Student: A methionine flanked by an isoleucine and a threonine marks a loop on our target, a Pseudomonas protein of the peptidase inhibitor I78 family. The binder is a nanobody.

Target: MSIDLQQHLDTAKQYVGQQYSEELRAELANKTGLAVRPRGIGYIMTRDYNPARINLLVENEIITHVTMGN

Starting nanobody: QVQLQESGGGLVQAGGSLRLSCTTSGLLSNISDISWFRQAPGEEREFVGAIEWSGGGTDYADSVKGRFTISRDNAKNTFYLQMNSLKTEDTAVYYCAALRPRGGSPYRASVYWGQGTQVTVSS

The two are predicted to dock like this:
Amino acid sequence: MSIDLQQHLDTAKQYVGQQYSEELRAELANKTGLAVRPRGIGYIMTRDYNPARINLLVENEIITHVTMGN
Amino acid sequence: QVQLQESGGGLVQAGGSLRLSCTTSGLLSNISDISWFRQAPGEEREFVGAIEWSGGGTDYADSVKGRFTISRDNAKNTFYLQMNSLKTEDTAVYYCAALRPRGGSPYRASVYWGQGTQVTVSS
Repeated sequence: MSIDLQQHLDTAKQYVGQQYSEELRAELANKTGLAVRPRGIGYIMTRDYNPARINLLVENEIITHVTMGN
Repeated sequence: QVQLQESGGGLVQAGGSLRLSCTTSGLLSNISDISWFRQAPGEEREFVGAIEWSGGGTDYADSVKGRFTISRDNAKNTFYLQMNSLKTEDTAVYYCAALRPRGGSPYRASVYWGQGTQVTVSS
């Protein structure tokens, strides 16, 4: 993982514990310049390949974990 | 509304294989994904994998990648979960679900569940 991507992942980790919303997703996308999507029950799953995408894992409306890539 | 019925669950020894089926019927328009989830006693439902309704792209939880495969038989509106190299920790009730996008939200979906089918993996 490049230094720039690691910095963006570290930025995204600051969102863990917050309630997921579209506004928060868009804010993080704007700060990092990367695609951001939620994952979890009640969220659409896609199979496009994007190694620089930030995934916000959401449980009971709360962001619990962040990952990068597909 | 869309309806889902799972089948194919049963008792299998560790290292074995099992194929689950999910037959879809009713209102099938605007479904984005068919997804598989599982739930062991006392635990929350866990994502297993998903297949796009159109285009057939798949995604899997890390715990099952390389062992489980989702496919579709378009002629029957039936989706399959092929489970290979089964482990005792794969024991759970397996559910299929259809996801239909909700208006006004680019990522949220309404989720429609099947009844579930029990998979038991013995050592």

How do they meet?

Tutor: That methionine is target Met45, in a loop running from Ile41 to Tyr49. The binder's CDR3 pairs backbone to backbone with this loop, while CDR1, CDR2 and the framework add side-chain contacts. Numbering is sequential along each chain, not an antibody scheme. All structures and outcomes here come from computation, not from measured affinities.

Student: The first round makes Asp33Tyr in CDR1 and Gly57Thr in CDR2. What happens?

Tutor: Predicted binding is weaker, so the starting design remains the baseline. Binder Asp33 hydrogen-bonds to the backbone of target Met45, and Gly57 grazes target Arg47. The variant has no reliable pose. A bulky ring may spoil that hydrogen bond, but either change could be responsible.

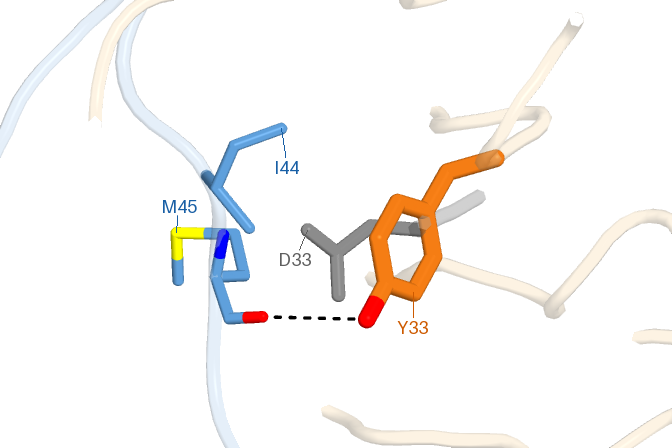
Asp33Tyr near target Ile44 and Met45, with the old side chain gray, the new one orange and target residues blue. Throughout, dashed lines are the polar contacts of just the one model drawn; the text goes by what most predictions agree on, which may be fewer bonds.

Student: What about Ala50Leu in CDR2 with Tyr107Lys in CDR3?

Tutor: The pair is predicted to be strongly deleterious. Binder Ala50 only brushes target Met45, whereas Tyr107 rests against target Arg25, Arg37 and Pro38 and pairs with the Ile44 backbone. No trustworthy pose emerges. Lysine plausibly suits those arginines poorly, though leucine might also crowd the methionine.

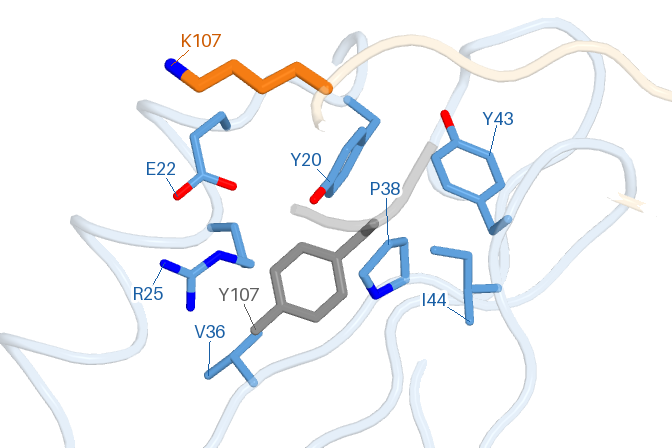
Tyr107Lys, overlaid on the earlier pose, near target Arg25, Pro38 and Ile44.

Student: And Asp59Glu in CDR2 with Tyr107Phe?

Tutor: The predicted effect is neutral, and the baseline stays. Phenylalanine keeps the tyrosine's contacts, suggesting the hydroxyl is dispensable. The longer Glu59 retains the salt bridge to target Arg39 and adds one to Arg47, while binder Trp113 reaches target Ile41, all without a net gain.

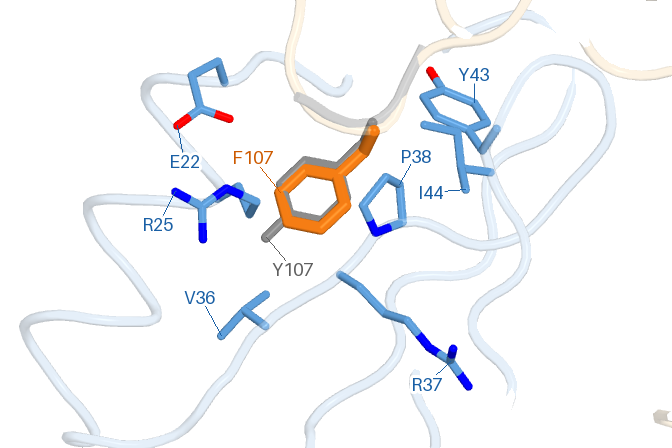
Tyr107Phe among target Arg25, Arg37, Pro38 and Ile44.

Student: How do Glu52Thr and Gly57Ser, both in CDR2, fare?

Tutor: The modelled interface improves, making this the baseline. Glu52 hardly reaches target Thr46 and Arg47; the compact Thr52 packs against Met45 and Arg47, which Ser57 only skims. Binder Asp59 gains a salt bridge to target Arg37, Leu99 replaces Pro101 against target Ile44, Trp113 meets target Ile41, and Phe47 leaves target Met45. Threonine may allow a closer fit, but neither change is isolated.

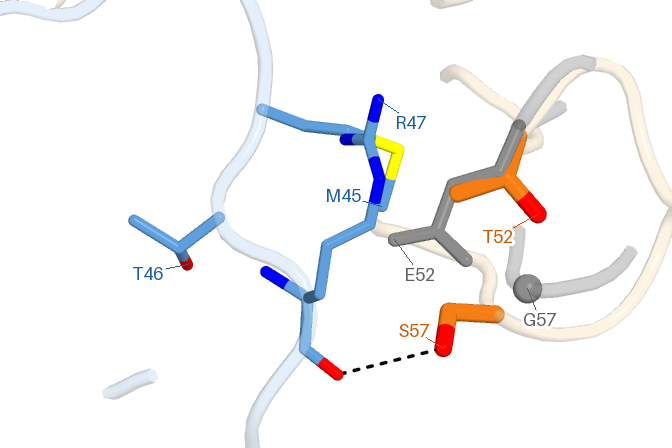
Glu52Thr and Gly57Ser beside target Met45, Thr46 and Arg47.

Student: What does Gly104Arg do in CDR3?

Tutor: It is predicted to weaken binding and is dropped. Neither residue touches the target consistently, so the contacts offer no explanation.

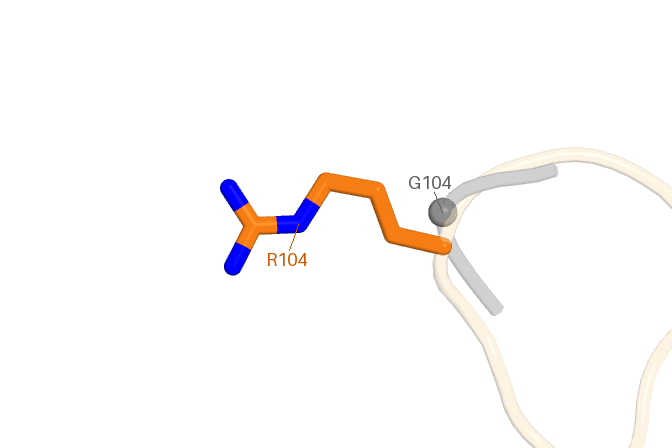
Gly104Arg, with no target residue close enough to draw.

Student: Suppose Ser32Asn in CDR1 comes with Arg108Gly in CDR3.

Tutor: The modelled interface deteriorates sharply. Binder Ser32 hydrogen-bonds through its backbone to target Arg47. Arg108 lies against target Tyr43, hydrogen-bonds to it and forms a salt bridge with Glu61. The variant's pose is uncertain. Glycine can supply none of those side-chain interactions, making it the likelier cause, though asparagine may contribute.

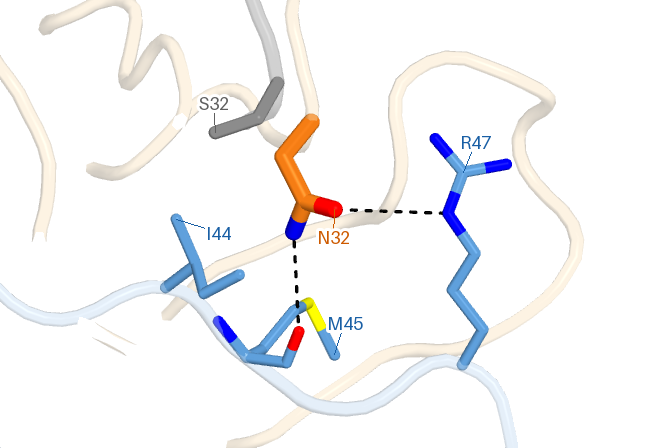
Ser32Asn near target Ile44, Met45 and Arg47.

Student: And Ser57Trp alone?

Tutor: Predicted binding is stronger, and the baseline now carries Trp57. Where serine skims target Met45 and Arg47, tryptophan packs against Arg47 and Asp48. Its broad ring is a natural partner for arginine's flat, charged end. Binder Ser32 also gains a hydrogen bond to Arg47, and Ala50 settles against Met45.

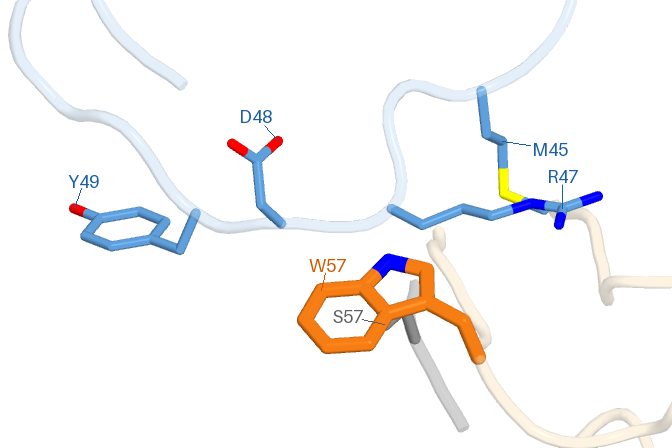
Ser57Trp beside target Met45, Arg47 and Asp48.

Student: What of Asp33Ser with Val111Leu in CDR3?

Tutor: The predicted effect is strongly negative. In this baseline, binder Asp33 packs against target Ile44 and Met45, bonds to the Met45 backbone and forms a salt bridge with Arg47. Val111 merely grazes target Ile41 and Gly42. The variant cannot be placed confidently. Serine's shorter reach and missing charge could explain this, but leucine is not ruled out.

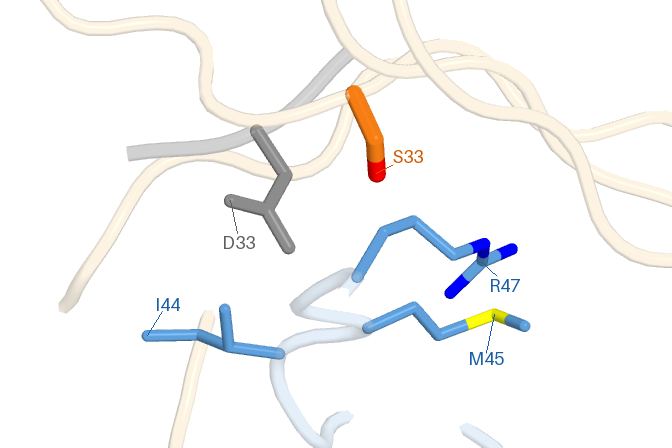
Asp33Ser near target Ile44, Met45 and Arg47.

Student: How does Gly104Tyr compare?

Tutor: It is predicted to be neutral and is not kept. Tyrosine, like glycine, finds no steady partner. Since a large ring is tolerated, size alone seems not to explain arginine's result here.

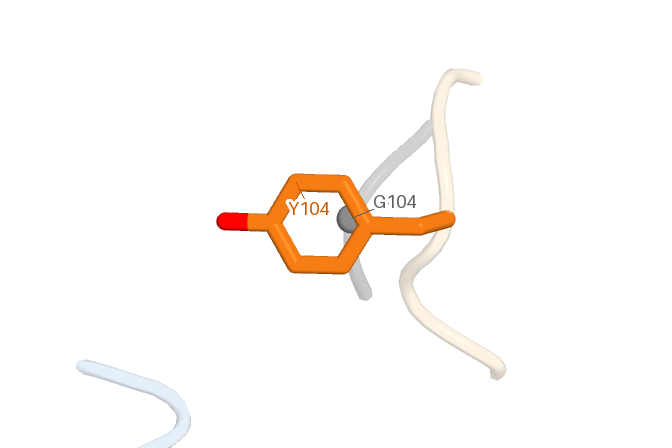
Gly104Tyr, with no target residue within drawing range.

Student: Now Trp57Gly with Leu99Ile in CDR3?

Tutor: Predicted binding is much weaker. Glycine gives up the packing on target Arg47 and Asp48, and Ile99 only brushes target Tyr43 and Ile44, where leucine packs against Ile44. Binder Ser32 loses its backbone bond to Arg47, and Asp33 its packing on Ile44. New contacts from binder Phe47, Pro101 and Ala109 do not compensate. Both changes may contribute.

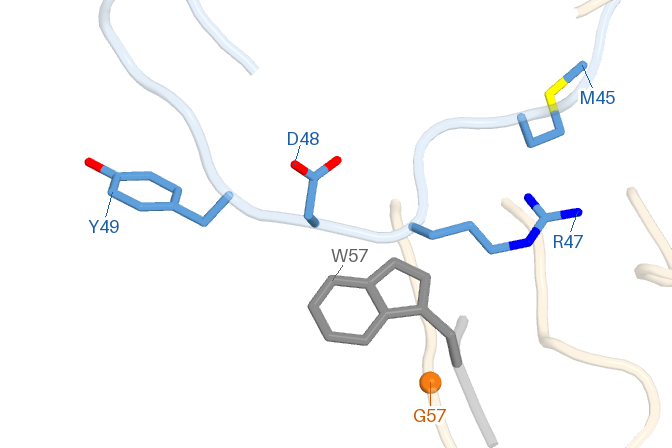
Trp57Gly near target Met45, Arg47 and Asp48.

Student: What does Tyr107Arg do by itself?

Tutor: It is predicted to weaken binding greatly. The backbone pairing with target Ile44 and the Pro38 contact survive, but the side chain leaves Arg25 and Arg37 for Thr46. Binder Asp59 newly touches target Met45. An uncharged ring probably suits this arginine-lined spot better than another positive charge, consistent with the lysine and phenylalanine variants.

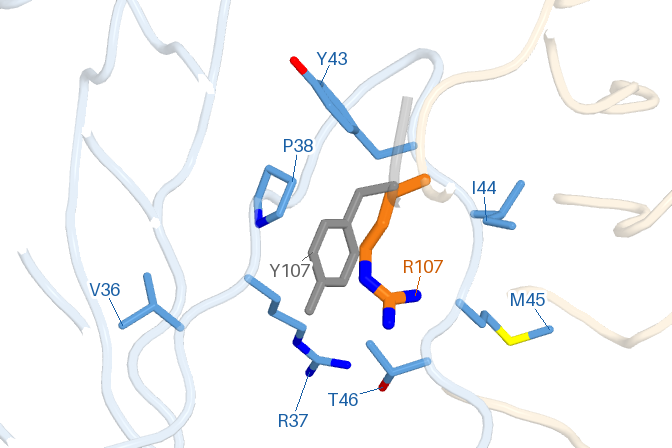
Tyr107Arg near target Arg37, Pro38, Ile44 and Thr46.

Student: And Ala109Leu in CDR3?

Tutor: That change is predicted to be highly deleterious. Binder Ala109 pairs with the backbone of target Gly42, and with leucine no dependable pose appears. Backbone pairing brings the chains close, so there is probably little room for a larger side chain.

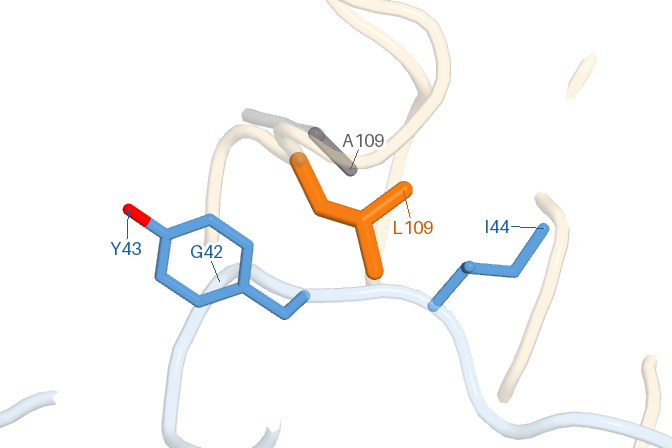
Ala109Leu beside target Gly42, Tyr43 and Ile44.

Student: What about Ile51Val in CDR2 with Tyr107Phe?

Tutor: Predicted binding is essentially unchanged, as is the baseline. Valine, like isoleucine, just brushes target Met45. Phenylalanine again preserves the contacts with target Arg25, Arg37, Pro38 and Ile44, so the ring seems to be what matters.

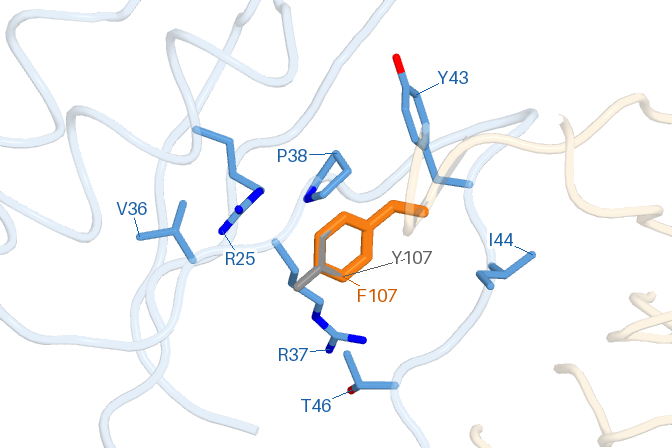
Tyr107Phe near target Arg25, Arg37, Pro38 and Ile44.

Student: How does Ser32Val with Trp57Gly turn out?

Tutor: The modelled interface deteriorates greatly. Val32 packs against target Ile44 but loses serine's hydrogen bonds to Arg47, which Gly57 hardly touches. Binder Asp33 loses its packing on Ile44 and Met45, and Phe47 replaces Ala50 against Met45. Both changes loosen the hold on Arg47, so their shares cannot be separated.

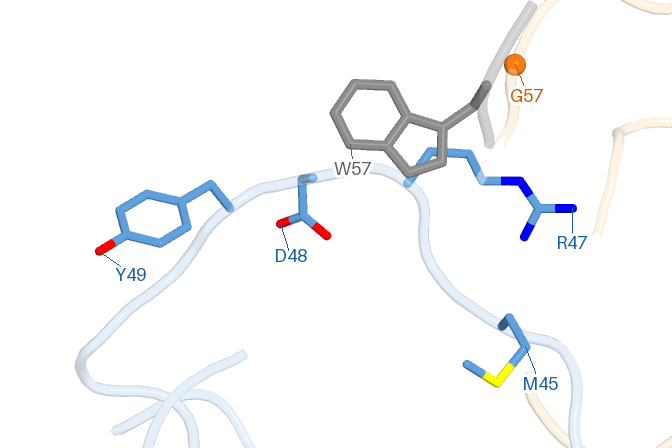
Trp57Gly beside target Met45, Arg47 and Asp48.

Student: And Ile51Phe?

Tutor: The predicted effect is negative. Either residue only skims target Met45, but binder Ser32 loses a hydrogen bond to target Arg47. Perhaps the larger ring disturbs the neighbouring binder loops, which the smaller valine would not.

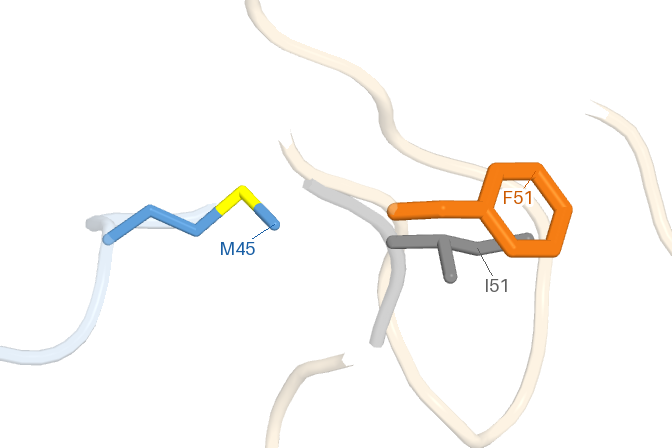
Ile51Phe near target Met45.

Student: What follows from Trp57Asn with Ala109Tyr?

Tutor: Predicted binding is far weaker, with no convincing pose. The ring that covers target Arg47 and Asp48 is gone, and a bulky residue sits at the backbone pairing with target Gly42. Crowding would fit the Ala109Leu result, though both changes could matter.

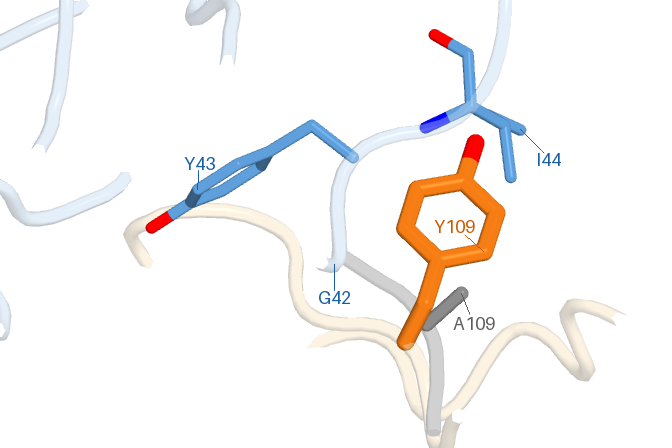
Ala109Tyr, overlaid on the earlier pose, near target Gly42, Tyr43 and Ile44.

Student: What about Asn30Gly in CDR1 with Ser105Gly in CDR3?

Tutor: Together they are predicted to be beneficial and become the baseline. Position 30 has no steady target contact before or after. Gly105 grazes target Glu22, where serine has no lasting partner, and binder Trp57 gains a hydrogen bond to the target Thr46 backbone. Added flexibility may let the loops settle, but the contacts explain little and neither glycine can take sole credit.

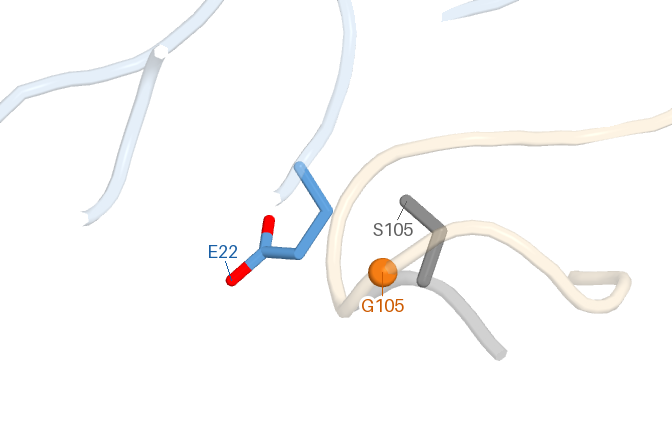
Ser105Gly near target Glu22.

Student: Which design is best overall?

Tutor: That one, carrying Asn30Gly, Glu52Thr, Gly57Trp and Ser105Gly relative to the start. Its predicted binding is far stronger than the starting design's, and its interface is modelled with confidence.

Final nanobody: QVQLQESGGGLVQAGGSLRLSCTTSGLLSGISDISWFRQAPGEEREFVGAITWSGGWTDYADSVKGRFTISRDNAKNTFYLQMNSLKTEDTAVYYCAALRPRGGGPYRASVYWGQGTQVTVSS

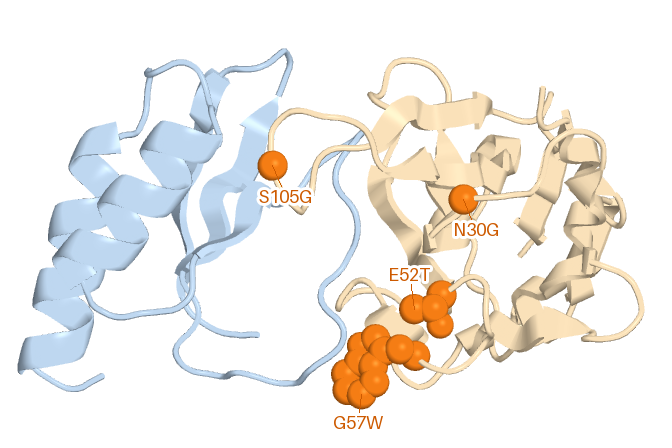
The final complex, with the target pale blue, the binder pale orange and side chains that differ from the start as orange spheres.

Student: So what does this target want?

Tutor: The predictions favor backbone pairing with target Gly42 and Ile44, through a small residue at binder 109 and an uncharged aromatic ring at 107 that also covers target Arg25, Arg37 and Pro38. They favor surrounding target Arg47 with binder Trp57, a compact Thr52 and a hydrogen-bonding Ser32.

They also support keeping binder Asp33 at the Met45 backbone, Arg108 against target Tyr43 and Glu61, and an acid at 59 for target Arg39, although those positions only ever change in pairs. Binder Ala50, Leu99, Phe37 and Trp113 supply nonpolar packing on target Met45, Ile44 and Ile41.

The predictions argue against positive charge at binder 107, arginine at 104, bulk at 109 or 51, and giving up the ring at 57.